Nanobody substitutions against ribosomal protein bS6

The target was bS6, a protein of the small ribosomal subunit, from the Microgenomates group; the sequence used may cover only one domain. The site lay mostly on beta strands and their adjoining loops, with hydrophobic side chains among charged and polar ones. All structures and binding outcomes here came from a structure prediction model, and none was measured.

Target sequence: MKLVKNSSQRDYEVTYLLTGDLLDAEVAKIRKEITDLVTKLKGKVVEEQDWERKLLAYKIRHLGKAHQEAIFTHLIVQLAPEKVRKLNKELDLHRQIMRHLIVQKEAGEAVEKKESETKKNIKKEESKK

Starting nanobody sequence: QVQLVESGGGSVQAGGSLRLSCAASGRTDRIKTMAWFRQAPGKERENVAVIWLALGVTYYAESVKGRFTISRDNAKNTVYLQMNSLKPEDTAVYYCAASQSPTPRGYLISAYDYWGQGTQVTVSS

A model of the two together, with the target as the first chain:
């Protein structure tokens, strides 16, 4: 049996931010966990772009701590649309992921994203302006 | 399908401030990332700042950190660059750019599908 993209799968861009205080070995482990999760959901990781630690302009509060650094990872995955909610839930529960966004590549619309403490605080600051 | 128009450029003395605006029109619902780049004469175009719209996160080149602020109008498809404590080294044509991808490599020129025509900023000593 040949494993190929079937007509029910779509291309998604998955971006997630890890806490910037992680060691390189920890980052690599988490990245593997996420790609393994995509495979468990019967998807395929088509491309991965790993990004260096970046100092953010604004602190992101996550699990009671403020972070000024983040480690970005961007994936292109092939995944059935009905599996996206499960992927989103798993990313949302991951303790080291501060934020994430899942976008359907062909449509260019966000379909799932992680809401965090810092995102709510950013909205409050923007509304005060 | 997306048009970007910069405004707010001009001449200012060192230490002064300017605010650039980038108005996006057309199919803007698909834009996930916007950025400012600049190009001084004889130099390569370089990233100044990035905003990941849905992630609510910003990034700044080291040379402008603490002096420049990228922001957006929540109600409009407009992104701003507030430039404070300007230096002669900030003299350049400033470009607005937009991408449909939330890629963390938003500092690269190749990440962007749409570009404005640029606005001149001149900082005299």

Numbering runs sequentially along each chain, without an antibody scheme. At the start, the binder's CDR2 rested against target Leu56, Phe72 and Leu101, CDR3 hydrogen-bonded to target Glu13 and Gln49, and CDR1 lay near target Val103 and Glu109. Each mutant was built on and compared with the template, meaning the best design up to that point.

The first mutant put glutamate in place of Ala54 and leucine in place of Thr58, both in CDR2, and predicted binding was stronger. The pose shifted. Glu54 only grazed target Leu101, where alanine had been seated. Threonine had made little contact, whereas Leu58 lay against target Ala57 and formed a backbone hydrogen bond with target Leu55. Binder Gly56 also paired with the backbone of target Ala57. This strand-like pairing may explain the gain, though neither substitution could be credited alone. Both entered the template.

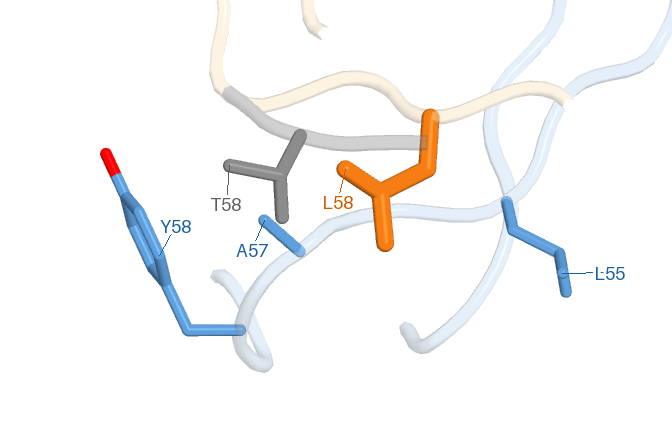
Leucine in place of Thr58 near target Leu55, Ala57 and Tyr58, with the old side chain gray, the new one orange and target residues blue. These views use one predicted model apiece and draw its polar contacts as dashes; the text goes by what most predictions agree on, which may be fewer bonds.

With threonine in place of Pro102 in CDR3, predicted affinity rose. Proline had made packing contacts with target Glu13, Leu101 and Val103. In a shifted pose, threonine hydrogen-bonded to target Thr15 and, through its backbone, to target Glu13, while binder Glu54 settled against target Leu101. Threonine has a hydroxyl and a backbone NH, both absent from proline, which probably suited these polar partners. This mutant became the template.

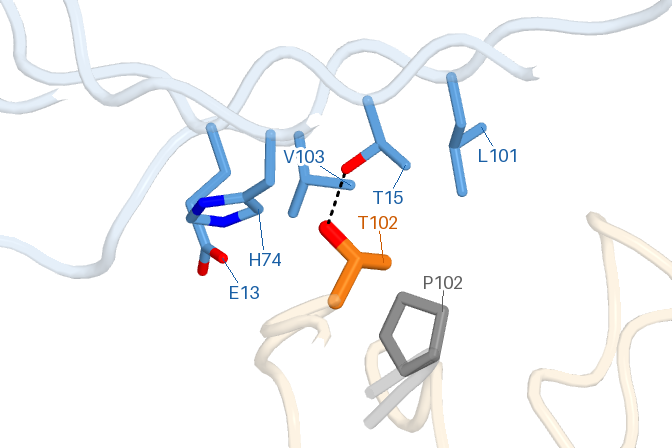
Threonine in place of Pro102, among target Glu13, Thr15, His74, Leu101 and Val103.

Methionine in place of Ser110 and leucine in place of Tyr114, both in CDR3, left predicted binding about the same. Neither position held a lasting target contact before or after. Binder Thr102 added a hydrogen bond to target Glu13 without evident benefit, and the template stayed.

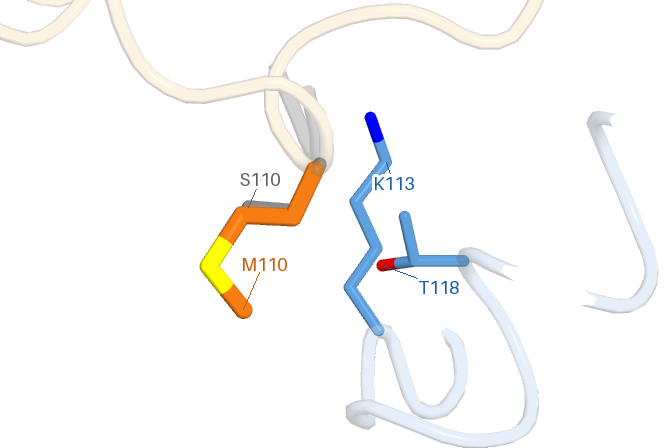
Methionine in place of Ser110 with target Lys113 and Thr118, the old binder overlaid on the new pose.

Leucine in place of Ile109 ranked about level with the template. This CDR3 position stayed off the interface with either isomer, so the exchange presumably had little to affect. It was not kept.

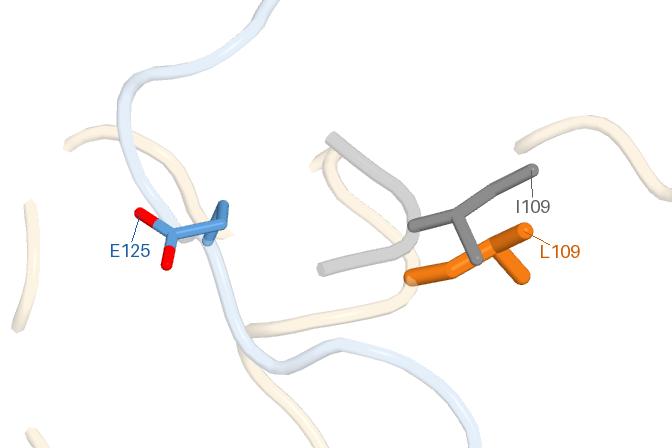
Leucine in place of Ile109, shown with target Glu125.

Lysine in place of Ser101 in CDR3 was computed to be highly unfavorable. Serine had hydrogen-bonded to target Glu13. Lysine merely brushed that residue and target Glu109 and Ala110, forming no salt bridge. A positive charge looked suited to these acidic neighbors, but the long chain apparently could not replace a short, well-placed hydroxyl. Ser101 remained.

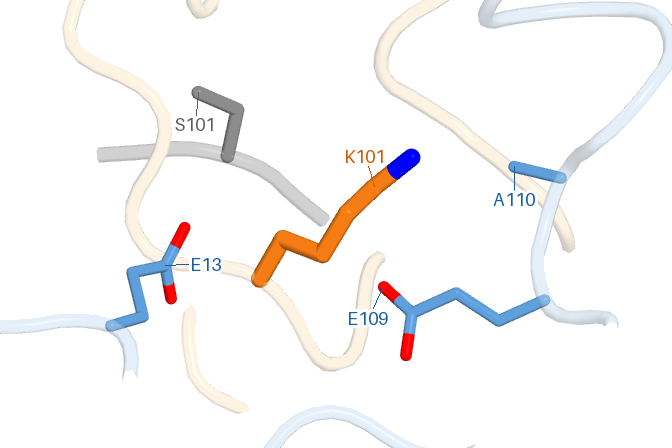
Lysine in place of Ser101, near target Glu13, Glu109 and Ala110.

Methionine in place of Leu58 in CDR2 made predicted binding much weaker. It still touched target Ala57 and reached target Tyr58, but the pose moved, and the backbone bonds from binder positions 56 and 58 were lost. Binder Leu55 also left target Leu17. Branched leucine may have held the backbone pairing in register better than flexible methionine, and it was retained.

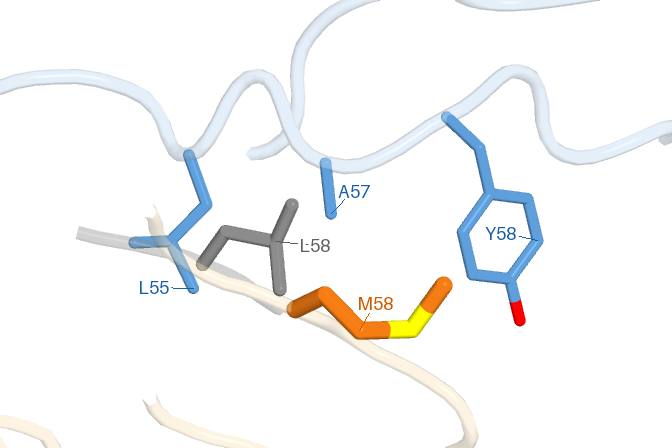
Methionine in place of Leu58, beside target Leu55, Ala57 and Tyr58.

When leucine went in place of Glu54 in CDR2, predicted affinity fell. Both side chains lay against target Leu101, so the contacts did not explain the drop. A hydrophobic partner was evidently not enough to make leucine preferable, and glutamate stayed.

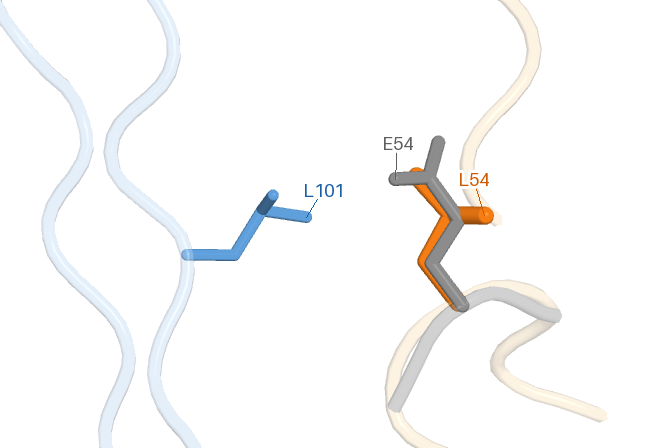
Leucine in place of Glu54, next to target Leu101.

Serine in place of Tyr112 in CDR3 ranked lower. Tyrosine had only skimmed target Lys124, and serine made no lasting contact. Yet the pose changed: binder Trp52 lost target Lys54, binder Leu55 lost target Phe72, and binder Pro104 lost its backbone bond to target Lys54. The aromatic ring may have supported the loop's shape. The substitution was dropped.

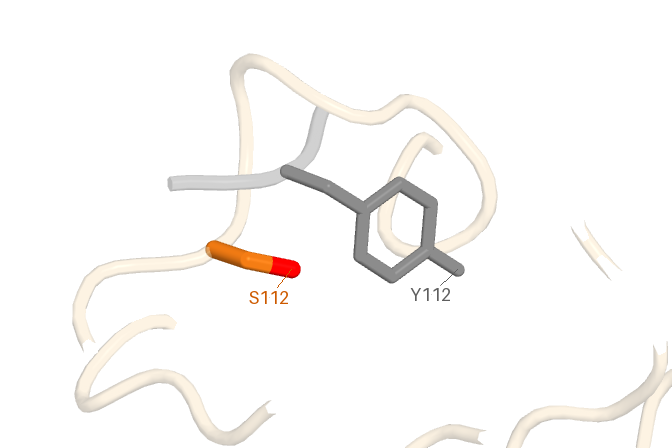
Serine in place of Tyr112, with no target residue close enough to draw.

The next mutant carried arginine in place of Thr102 and tyrosine in place of Asp113, both in CDR3, and ranked far lower. Arginine made a salt bridge with target Glu13 but gave up threonine's hydrogen bonds, and in the altered pose binder Ser101 lost its own bond to that glutamate. Tyr113 exchanged aspartate's contact with target Lys124 for glancing ones. The salt bridge apparently could not offset these losses, although the blame could not be divided. Neither substitution was kept.

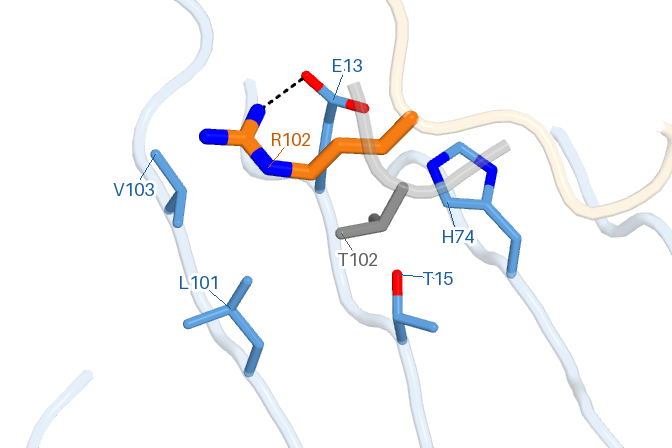
Arginine in place of Thr102, among target Glu13, Thr15, His74, Leu101 and Val103.

Glutamine in place of Val57 in CDR2, with lysine in place of Gln100 in CDR3, was expected to hurt badly. Valine had nestled among target Leu17, Lys54 and Phe72. Glutamine kept Phe72 and met target Leu56, but the binder shifted and CDR2 lost its backbone pairing. Position 100 was marginal with either residue. A longer, polar side chain in a largely hydrophobic spot was the likelier cause, though it was not tested alone. The template was unchanged.

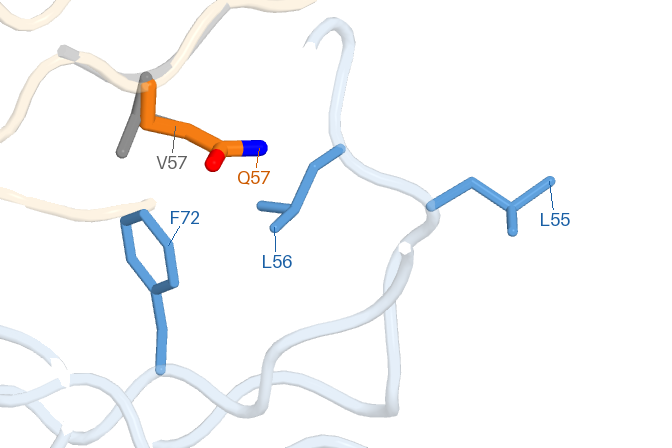
Glutamine in place of Val57 near target Leu55, Leu56 and Phe72, the old binder overlaid on the new pose.

Valine in place of Pro104 in CDR3 was computed to be favorable. It preserved proline's contacts with target Gln49, Phe72 and His74 and the backbone bond to target Lys54, then added contact with target Glu52 and a backbone bond to Gln49. Binder Thr102 engaged target Glu13 and Thr15 more fully, although binder Leu55 lost a backbone bond to target Arg99. Valine probably supplied similar nonpolar bulk while freeing a backbone NH. It joined the template.

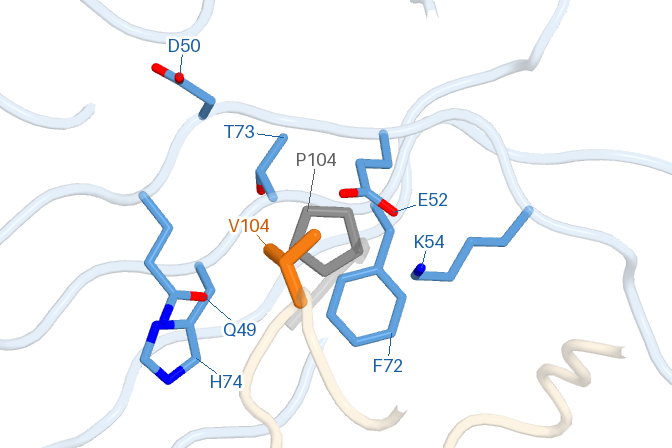
Valine in place of Pro104, with target Gln49, Glu52, Lys54, Phe72 and His74.

With methionine in place of Arg105 in CDR3, predicted affinity fell sharply. Arginine had formed salt bridges with target Asp50 and Glu52, which neutral methionine could not make. It only grazed target Gln49 and Trp51, and other binder residues moved onto Trp51 as the pose shifted. That hydrophobic contact seemed a poor substitute for the charge pairing, and Arg105 stayed.

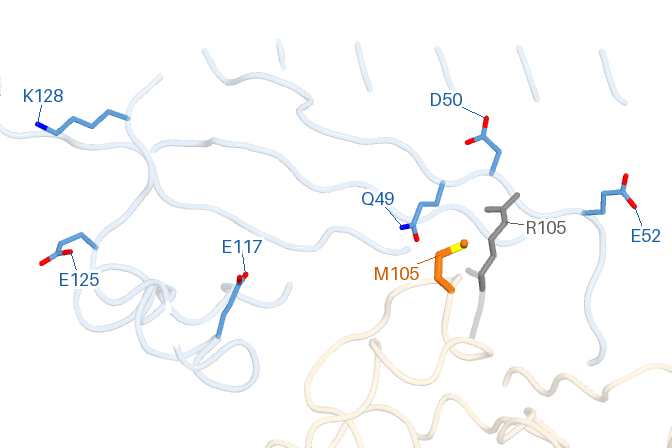
Methionine in place of Arg105, near target Gln49, Asp50 and Glu52.

Glutamine in place of Trp52 in CDR2 and tryptophan in place of Ser110 in CDR3 gave much weaker predicted binding. Trp52 had covered target Lys54 and Phe72, whereas glutamine scarcely reached target Leu101. The pose moved, and binder Leu55 came away from target Leu17, Phe72 and His100. Position 110 still had no steady contact, so loss of the broad ring at 52 was the more plausible cause, though unproven. Both were discarded.

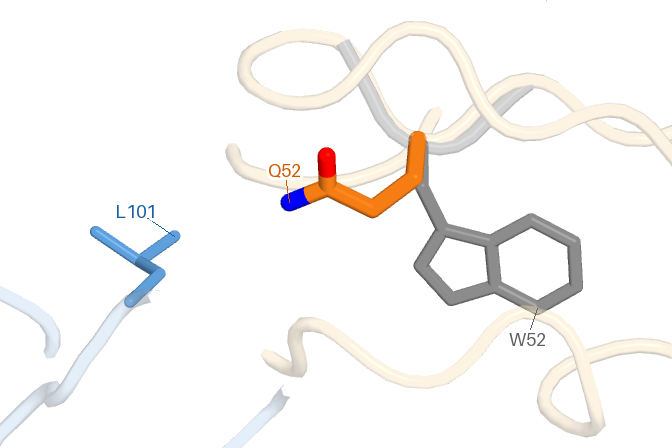
Glutamine in place of Trp52 with target Leu101, the old binder overlaid on the new pose.

Isoleucine in place of Lys32 in CDR1, together with aspartate in place of Ser110 in CDR3, ranked far lower. Lysine had lain against target Val103, which the shorter isoleucine hardly touched, and binder Arg30 and Trp52 lost contacts as the pose changed. Asp110 stayed off the interface. Lost reach may have mattered, as may a more negative binder facing an acidic site; the pair could not separate these. Neither was carried forward.

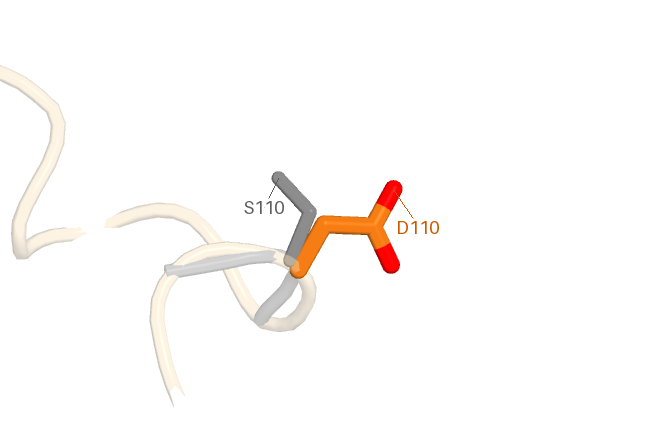
Aspartate in place of Ser110, the old binder overlaid on the new pose, with no target residue close enough to draw.

Proline in place of Thr103 and isoleucine in place of Arg105, both in CDR3, were computed to be strongly unfavorable. Threonine's hydrogen bond to target Gln49 and arginine's salt bridges gave way to faint contacts. In the shifted pose, binder Ser101 and Tyr107 lost their bonds to target Glu13 and Glu52. This fitted the earlier result at 105, leaving proline's share unknown. The template stood.

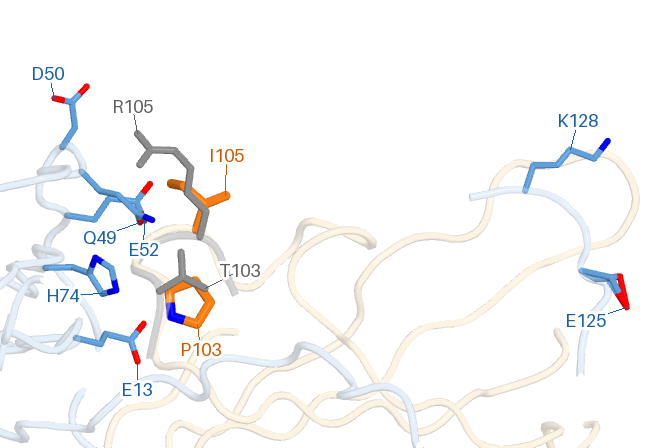
Isoleucine in place of Arg105 and proline in place of Thr103, near target Glu13, Gln49, Asp50, Glu52 and His74.

Aspartate in place of Glu54 in CDR2, with glutamate in place of Ala111 in CDR3, lowered predicted affinity greatly. Aspartate still touched target Leu101, and position 111 had no steady partner either way. The pose nevertheless shifted, and binder Thr103 and Val104 lost their bonds to target Gln49. The local contacts did not explain this, and neither substitution was adopted.

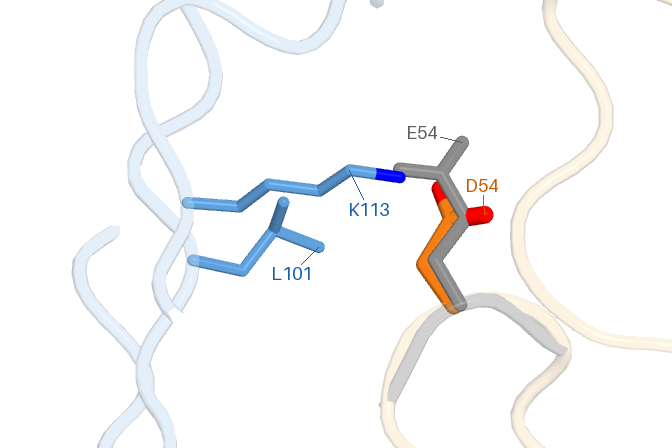
Aspartate in place of Glu54 with target Leu101 and Lys113, the old binder overlaid on the new pose.

The best design was the mutant that introduced Val104, which also carried Glu54, Leu58 and Thr102. It ranked far higher than the starting nanobody, and its interface was predicted with confidence.

Final nanobody sequence: QVQLVESGGGSVQAGGSLRLSCAASGRTDRIKTMAWFRQAPGKERENVAVIWLELGVLYYAESVKGRFTISRDNAKNTVYLQMNSLKPEDTAVYYCAASQSTTVRGYLISAYDYWGQGTQVTVSS

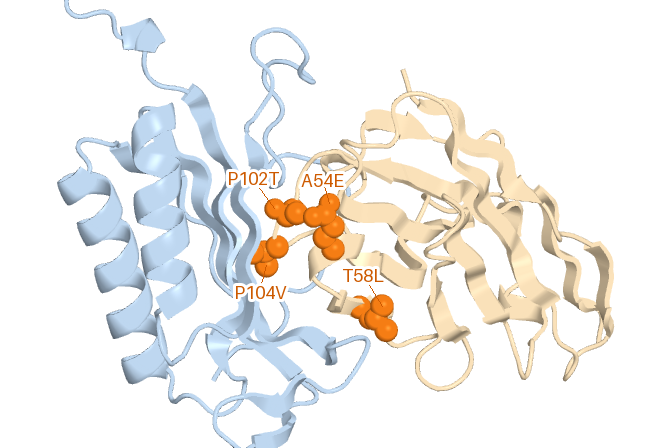
The final complex, with the target pale blue, the binder pale orange and side chains that differ from the start as orange spheres.

For this target, the predictions favored a CDR2 with aromatic Trp52 and aliphatic Leu55 and Val57 over the patch around target Leu17, Phe72 and Leu101. They favored binder Gly56 and Leu58 pairing with the target backbone at Ala57 and Leu55, and glutamate at binder position 54 for reasons that remained unclear. In CDR3 they favored small hydroxyl residues at 101 to 103 for target Glu13, Thr15 and Gln49, valine at 104, and arginine at 105 for target Asp50 and Glu52. Binder Lys32 and Tyr112 also seemed worth keeping. The predictions argued against proline at 102 or 104, methionine at 58, a neutral residue at 105 and a long basic one at 101. On the less certain evidence of paired substitutions, they also disfavored arginine at 102 and glutamine at 52 or 57.